# Substitutions in an antibody Fv against a Coemansia GSKIP domain-containing protein

Target, a GSKIP domain-containing protein from Coemansia: MAGFTNGKDVEHEFALELQEHQYGIRSFTTPKVLRGQQHALQVESQLTLLDDVVVQVELDKRGYTMTSTSAAHLATYLNQPFEALTSLLLAISPEFQQAMHKNLQSKLAALARSQGEPSASDPSN

Starting Fv, with the heavy and light chains each numbered sequentially: VH: QVQLVQSGAEVKKPGSSVKVSCKASGGSLRHRAVSWVRQAPGQGLEWMGGIIPVLGTTNYAQKFQGRVTITADESSAYMELSSLRSEDTAVYYCATGPEGGGYSRFDYWGQGTLVTVSS VL: DIQMTQSPSTLSASVGDRVTITCRASQNINIYLAWYQQKPGKAPNLLIYKADKLQTGVPSRFSGSGSGTEFTLTISSLQPDDLATYYCQQGDPTVTFGQGTKVEVK

In silico complex, binder last:
């Protein structure tokens, strides 16, 4: 199905992205449509990062945008849209970067065991 | 928005090495996972490996382990293939996707670089 | 490696036809499948990612479906611009492509 047709579709997209990457997020609120009119296809979620910084993130047709943060040093990223949730998280959370790296290494190790083939990547990282 | 421009075609002898470059313009590779994919004449697509700069990781397909080296900086990525053989004659593409998606999709592709290996 | 098998290898169709291409993974890859279109002498173009998400700028006549090991790319009404070779791809954690499906004009 091409594109999003209503706020429920955008809510599901955001929720799936959060669940897929929950290994690197301490917690998040259920994504819900912003109280809107012309911009009903905007969905928000509040994330608590692994360092306990709290951010508000919106998903719309521009992508993922942090609209508020409890950490002053992240102010330079406010209102800057990212194509993917993970690109935003990699920019604002060094702890997410470490978690993602560890998650990738775990997947590579599991693939090597399940296929019996030597890894097609460098598992030493 | 991001445009990937690759270095020009090369003719190489067996046993030599080739280094193909891929330059990003209109953006950077800082937040991209970068892969190299080749296509021999009349054949399908074959992934050689990739690099995710923000994670500091490089991954190679088993077939190319030991012969390929992939590096990148903020504006360019490079692939070097050593001990060339005639079977390495192909078009070599750089391709990128969002860093957080790993290598799950490639939304930007370079124009391709023909490498011909002949004696 | 995870093997990706496409069918058919070649498909002849007329403008206006509904075209269906299938891709099978040798093990469960969840929804992490992408589809590409490649025209002769050109780089591939991303059409679909995460099995059913349409890439920006891709016409709505393209759609994807499937999960697990079986995936389908559908062109609802074939256009002349759609005559190309199509590839499926998985990449979590390493990349493999299907062997390709060439779509030709009848």
């Amino acid at each position: 199905m091409a594109g999003f047709t209503n706020g429920k579709d955008v809510e599901h997209e955001f929720a799936l992205e959060l669940q897929e990457h929950q290994y690197g997020i301490r917690s998040f609120t259920t994504p819900k449509v912003l109280r809107g009119q012309q911009h009903a296809l905007q969905v928000e979620s509040q994330l608590t990062l692994l360092d306990d910084v709290v951010v508000q993130v919106e998903l719309d047709k521009r992508g993922y945008t942090m609209t508020s943060t409890s950490a002053a040093h992240l102010a330079t990223y406010l209102n800057q849209p990212f194509e993917a949730l993970t690109s935003l998280l990699l920019a604002i959370s060094p702890e997410f970067q470490q978690a993602m790296h560890k998650n990738l290494q775990s997947k590579l190790a599991a693939l090597a065991r399940s296929q019996g083939e030597p890894s097609a990547s460098d598992p030493s990282n | 928005q991001v445009q990937l421009v690759q270095s020009g075609a090369e003719v190489k002898k067996p046993g030599s090495s080739v280094k193909v470059s891929c330059k990003a313009s209109g953006g950077s590779l800082r937040h991209r996972a970068v892969s190299w994919v080749r296509q021999a004449p009349g054949q399908g697509l074959e992934w050689m490996g990739g690099i995710i700069p923000v994670l500091g990781t490089t991954n190679y397909a088993q077939k190319f382990q030991g012969r390929v080296t992939i590096t990148a900086d903020e504006s360019s990525a490079y692939m070097e293939l050593s001990s060339l053989r005639s079977e390495d004659t192909a078009v070599y593409y750089c391709a990128t996707g969002p860093e957080g998606g790993g290598y799950s999709r490639f939304d930007y592709w370079g124009q391709g670089t023909l490498v011909t290996v002949s004696s | 490696d995870i093997q990706m098998t496409q069918s058919p290898s070649t498909l002849s169709a007329s403008v206006g036809d509904r075209v269906t291409i299938t891709c099978r993974a040798s093990q469960n890859i969840n929804i992490y499948l992408a589809w590409y279109q490649q025209k002769p002498g050109k780089a591939p173009n991303l059409l679909i990612y995460k099995a059913d998400k349409l890439q920006t700028g891709v016409p709505s006549r393209f759609s994807g479906s499937g999960s697990g090991t079986e995936f389908t790319l559908t062109i609802s009404s074939l256009q002349p611009d759609d005559l190309a070779t199509y590839y499926c791809q998985q990449g979590d954690p390493t990349v493999t492509f299907g062997q390709g499906t060439k779509v030709e004009v009848k």

Every structure and every effect on binding described here was computed rather than measured.

## 1. Light Pro93Asn

Owing to light Pro93Asn, the predicted complex weakened. The substitution replaced a rigid, nonpolar ring in CDR-L3 with a more flexible polar residue. Neither the starting Fv nor this candidate could be placed reliably on the target, so no contacts accounted for the decline. The starting design remained the baseline.

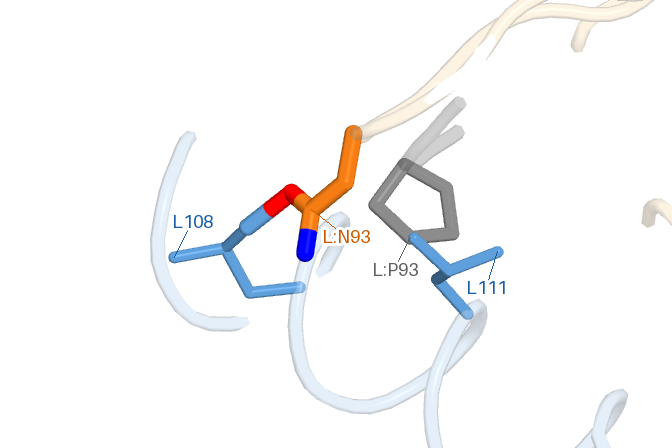
Light Pro93Asn near target Leu108 and Leu111, with the earlier binder overlaid on the new pose, the old side chain gray, the new one orange and target residues blue. In every panel, a dashed line is a polar contact in that particular model; the discussion ignores those that don't recur across predictions.

## 2. Heavy Thr58Ala + heavy Asp107Ala

With heavy Thr58Ala + heavy Asp107Ala swapped in, the Fv ended up a weaker binder in the prediction. The pair removed a hydroxyl-bearing branch from CDR-H2 and a negative charge from CDR-H3. The docking was still uncertain, which left the loss unexplained, and neither alanine was kept.

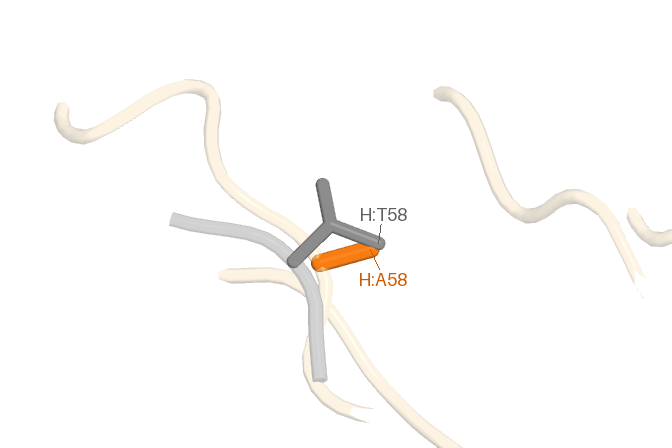
Heavy Thr58Ala, with the earlier binder overlaid on the new pose and no target residue near enough to draw.

## 3. Heavy Asn59Val

Following heavy Asn59Val, the Fv was predicted to bind more strongly. A credible pose now emerged, with the new CDR-H2 valine resting against Leu108 on a target helix. An asparagine amide needs hydrogen-bond partners that a leucine side chain cannot offer, whereas valine can bury nonpolar surface against it. That match probably helped settle the Fv on the target. This candidate became the baseline.

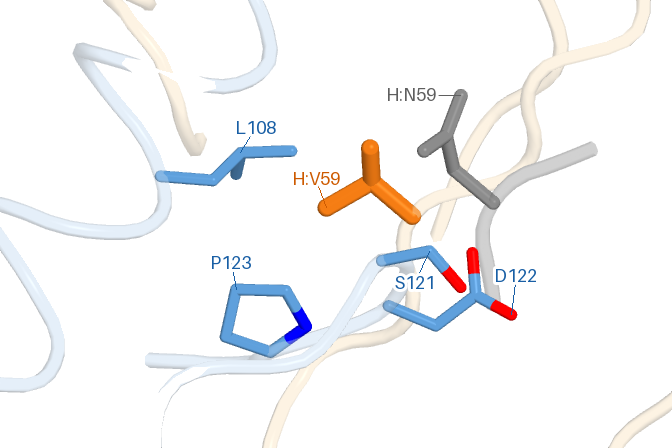
Heavy Asn59Val with target Leu108, Ser121, Asp122 and Pro123.

## 4. Light Tyr32Asp + light Pro93Leu

Introducing light Tyr32Asp + light Pro93Leu sharply decreased the predicted affinity. In the baseline, light Tyr32 in CDR-L1 lay against target Glu20, while light Pro93 nestled among target Lys107, Leu108 and Leu111. The candidate no longer had a dependable pose.

An aspartate beside target Glu20 could have been repelled, and leucine, though nonpolar, lacks proline's compact shape and backbone restraint. A need for that ring would also fit the earlier asparagine result, but the two substitutions here could not be judged separately. Both were discarded.

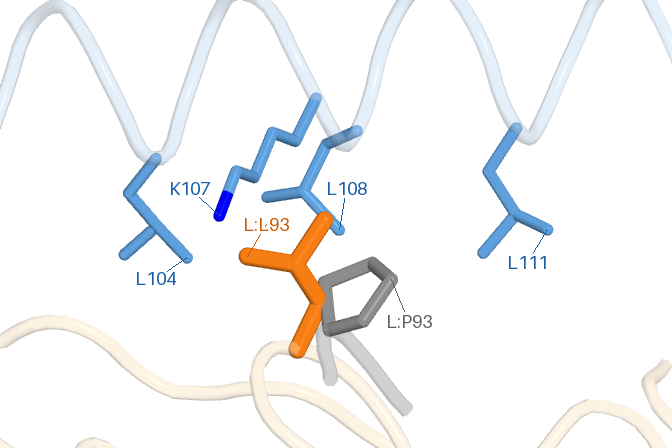
Light Pro93Leu with target Leu104, Lys107, Leu108 and Leu111.

## 5. Light Lys50Glu

Owing to light Lys50Glu, the modelled complex weakened greatly. The CDR-L2 lysine had formed salt bridges with target Glu17 and Glu20, and with glutamate in its place the Fv could not be docked with confidence. Reversing the charge presumably turned attraction to this acidic stretch of helix into repulsion. The lysine stayed.

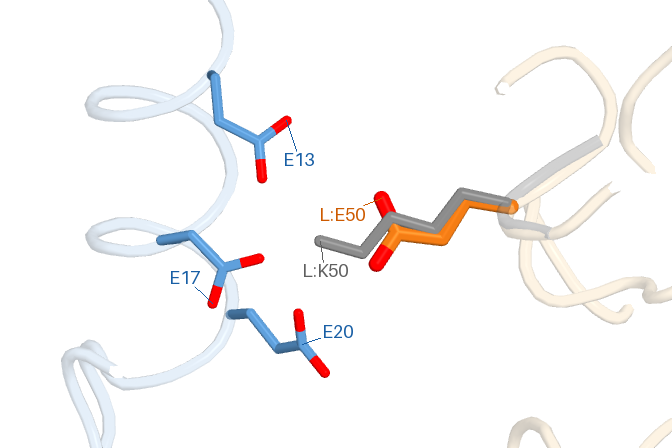
Light Lys50Glu, with the candidate overlaid on the earlier pose beside target Glu13, Glu17 and Glu20.

## 6. Heavy His31Asn + heavy Val59Asn

Once heavy His31Asn + heavy Val59Asn were swapped in, the Fv was expected to be a much weaker binder. Heavy His31 in CDR-H1 had made no persistent contact, whereas heavy Val59 had leaned on target Leu108. The pose became uncertain again, as in every earlier design with asparagine at heavy position 59. That made losing the valine the likelier cause, although heavy Asn31 may have contributed. The baseline was unchanged.

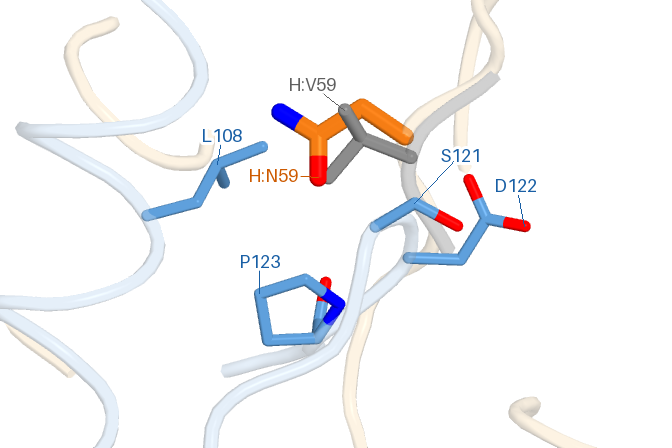
Heavy Val59Asn, with the candidate overlaid on the earlier pose beside target Leu108, Ser121, Asp122 and Pro123.

## 7. Heavy Val59Leu + light Lys53Asn

Following heavy Val59Leu + light Lys53Asn, the Fv bound more weakly in the prediction. The leucine still met target Leu108. In CDR-L2, light Lys53 had only grazed target Glu13, and its replacement lay against target Leu16.

The pose moved as well. Heavy His31 reached target Ser87, heavy Glu99 traded target Leu90 for Thr86, and heavy Arg105 formed a salt bridge with target Glu17. Meanwhile, hydrogen bonds were lost between heavy Val54 and target Gln97 and between light Asp1 and target Gln115. The longer leucine may have nudged the Fv aside, or removing a positive charge near an acidic surface may have been costly. Neither substitution was retained.

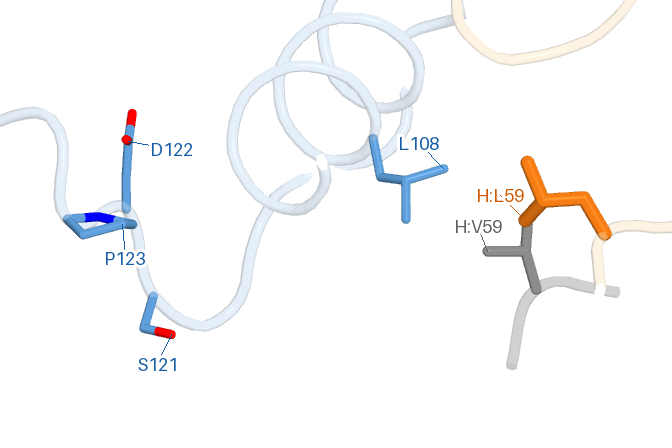
Heavy Val59Leu with target Leu108, Ser121, Asp122 and Pro123.

## 8. Heavy His31Phe + heavy Tyr103Phe

Introducing heavy His31Phe + heavy Tyr103Phe greatly increased the predicted affinity. Where the histidine had found no lasting partner, heavy Phe31 settled against Ser87, Leu90 and Ala91 on a target helix. The small serine and alanine would leave room for a flat hydrophobic ring, with the leucine supplying nonpolar surface alongside. Heavy position 103 in CDR-H3 had no sustained contact with either side chain.

The Fv also repositioned. Heavy Arg32 gained a salt bridge to Glu83 in a target loop, and heavy Glu99 left target Leu90 to lie against that same glutamate, despite their like charges. Heavy Val54 lost its backbone hydrogen bond to target Gln97, and heavy Leu55 parted from target His101. The contacts pointed toward heavy Phe31, but neither substitution was tested alone. Both entered the new baseline.

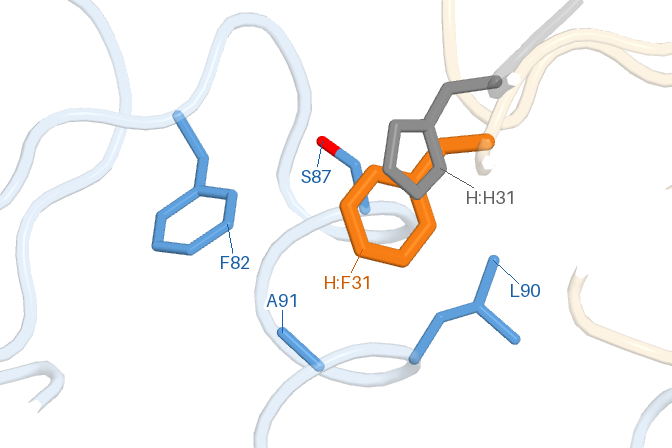
Heavy His31Phe with target Phe82, Ser87, Leu90 and Ala91.

## 9. Heavy Val54His

Owing to heavy Val54His, the computed complex weakened markedly. The CDR-H2 histidine preserved valine's contact with target Leu90 and even restored the backbone hydrogen bond to target Gln97. However, the pose shifted: heavy Thr57 slid from target His101 to Leu104, heavy Glu99 returned from target Glu83 to Leu90, and heavy Asp107 came near the like-charged target Glu83.

The larger, more polar ring probably fitted poorly beside target Leu90, and an extra hydrogen bond did not make up for it. The valine was kept.

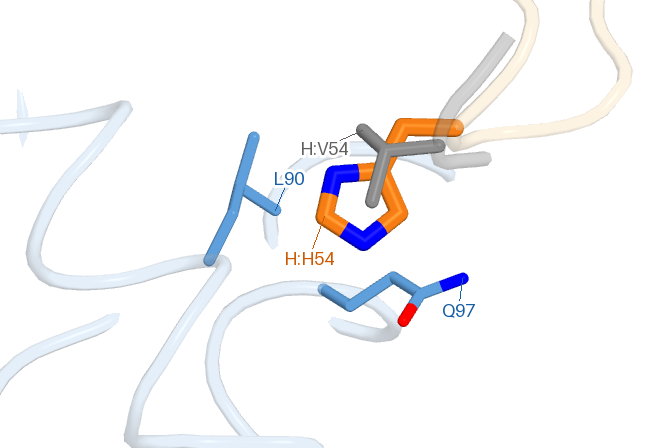
Heavy Val54His with target Leu90 and Gln97.

## 10. Heavy Glu99Lys

With heavy Glu99Lys swapped in, the Fv ended up a far weaker predicted binder. On charge alone the reverse might have been expected, since this CDR-H3 glutamate sat close to target Glu83. Yet it had also rested against that residue and hydrogen-bonded to target Ser87. The lysine merely touched the serine and made no salt bridge.

Heavy Phe31 lost its contact with target Ser87 too. New interactions elsewhere, including a hydrogen bond from heavy Gln62 to target Glu117, did not compensate. The glutamate's hydrogen bond and local fit apparently outweighed any repulsion, and the baseline stood.

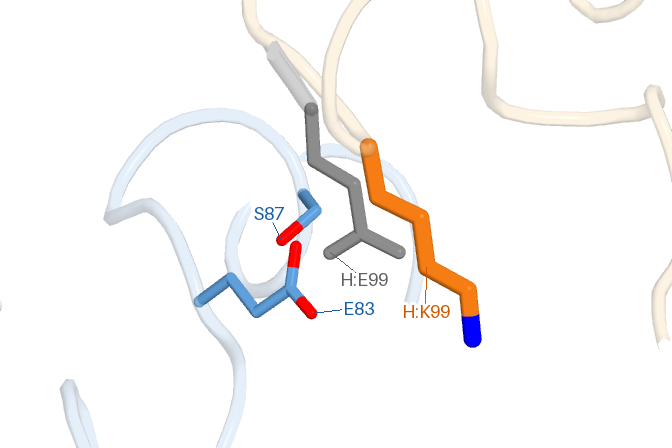
Heavy Glu99Lys with target Glu83 and Ser87.

## 11. Light Gln27Tyr

Following light Gln27Tyr, the Fv was predicted to bind about as strongly as before. The CDR-L1 glutamine had only brushed target Leu111, Ser114 and Gln115, and the tyrosine found no stable partner. Light Lys50 regained a salt bridge to target Glu17, and light Asp1 moved away from target Glu117, without a net benefit. The tyrosine was not adopted.

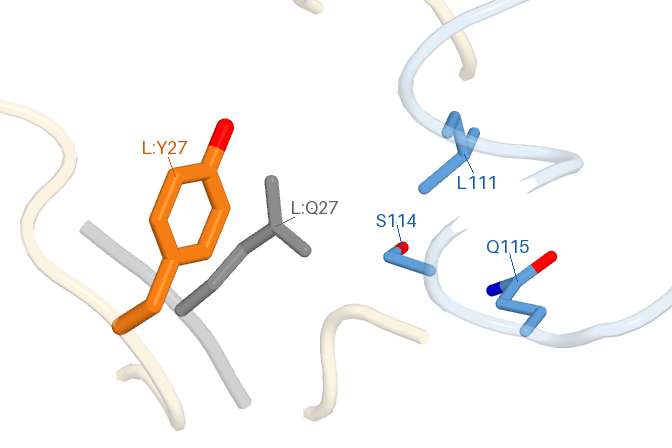
Light Gln27Tyr with target Leu111, Ser114 and Gln115.

## 12. Light Gln27His

Introducing light Gln27His left the predicted affinity essentially unchanged. The histidine made only glancing contact with target Ser114, while light Tyr32 lay against target Glu20 and light Asp1 again left target Glu117. With three different side chains performing alike, this position seemed too peripheral to matter much. The baseline kept its glutamine.

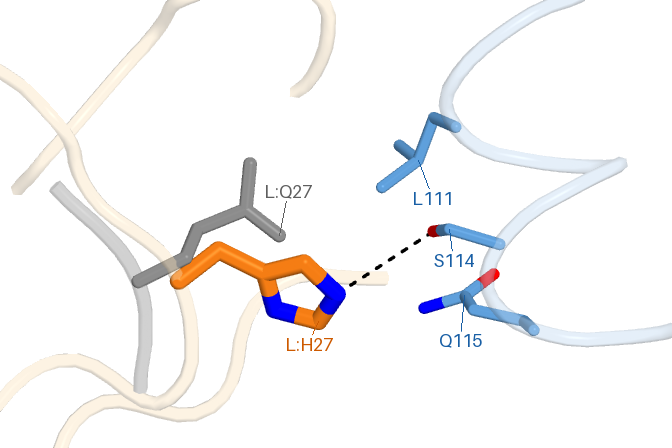
Light Gln27His with target Leu111, Ser114 and Gln115.

## 13. Heavy Leu55Val

Owing to heavy Leu55Val, the predicted complex weakened. The CDR-H2 leucine had lain against target Gln97 and Met100. Valine met target His101 instead, and heavy Thr57 picked up target Leu104. The shorter side chain probably could not reach the methionine, a good nonpolar partner, so the leucine was retained.

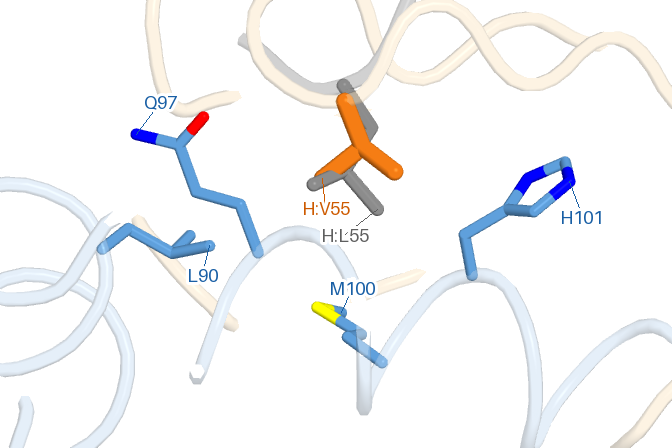
Heavy Leu55Val with target Leu90, Gln97, Met100 and His101.

## 14. Heavy Gly100Gln + light Thr94Val

After heavy Gly100Gln + light Thr94Val were swapped in, the Fv was modelled as a weaker binder, although each new residue gained a firmer contact. Heavy Gly100 in CDR-H3 had skimmed target Thr86 and Met100, whereas the glutamine hydrogen-bonded to target Glu17. Light Thr94 in CDR-L3 had skimmed target Leu108 and Leu111, whereas the valine sat squarely against the latter.

The pose changed, however. Heavy Phe31 reached target Phe82, and heavy Glu99 moved onto target Thr86, giving up its contact with target Glu83 and its hydrogen bond to target Ser87. Replacing the flexible glycine may have displaced its neighbour, though the pairing left this unproven. Neither substitution was carried forward.

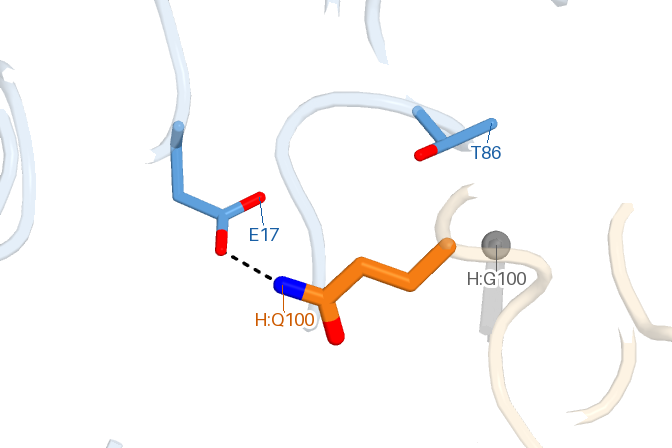
Heavy Gly100Gln with target Glu17 and Thr86.

## The final design

The best design was candidate 8, carrying heavy His31Phe + heavy Asn59Val + heavy Tyr103Phe. It was predicted to bind far more strongly than the starting Fv, with moderate confidence in the modelled interface.

Final sequence: VH: QVQLVQSGAEVKKPGSSVKVSCKASGGSLRFRAVSWVRQAPGQGLEWMGGIIPVLGTTVYAQKFQGRVTITADESSAYMELSSLRSEDTAVYYCATGPEGGGFSRFDYWGQGTLVTVSS VL: DIQMTQSPSTLSASVGDRVTITCRASQNINIYLAWYQQKPGKAPNLLIYKADKLQTGVPSRFSGSGSGTEFTLTISSLQPDDLATYYCQQGDPTVTFGQGTKVEVK

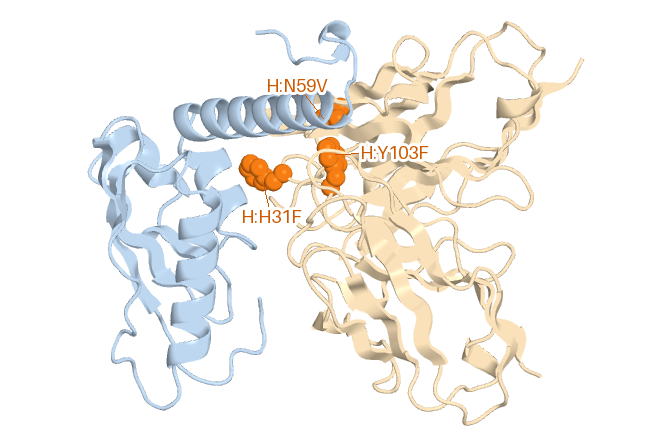
The final complex, with the target pale blue, the binder pale orange and side chains that differ from the start shown as orange spheres.

## What this target wants from a binder

The predictions favored nonpolar side chains sized to the target's helical surface. These were valine at heavy 59 against target Leu104 and Leu108, valine at heavy 54 against target Leu90, the longer leucine at heavy 55 against target Gln97 and Met100, and proline at light 93 against target Lys107, Leu108 and Leu111. Phenylalanine at heavy 31 covered target Ser87, Leu90 and Ala91, though its benefit was seen only together with heavy Phe103.

Around this core, the favored model had salt bridges from heavy Arg32 to target Glu83 and from light Asp92 to target Lys107. Hydrogen bonds joined heavy Glu99 to target Ser87, heavy Thr57 to target His101, light Tyr32 to target Glu20, and light Asp1 to target Gln115 through the backbone. Light 27 tolerated both replacements tried.

The predictions disfavored an acidic residue at light 50 facing target Glu17 and Glu20, asparagine at heavy 59 or light 93, histidine at heavy 54, and shortening heavy 55 to valine. They also argued against reversing the charge of heavy Glu99 simply because it neighboured another acid, and against valuing a new hydrogen bond when the surrounding contacts had to shift with it.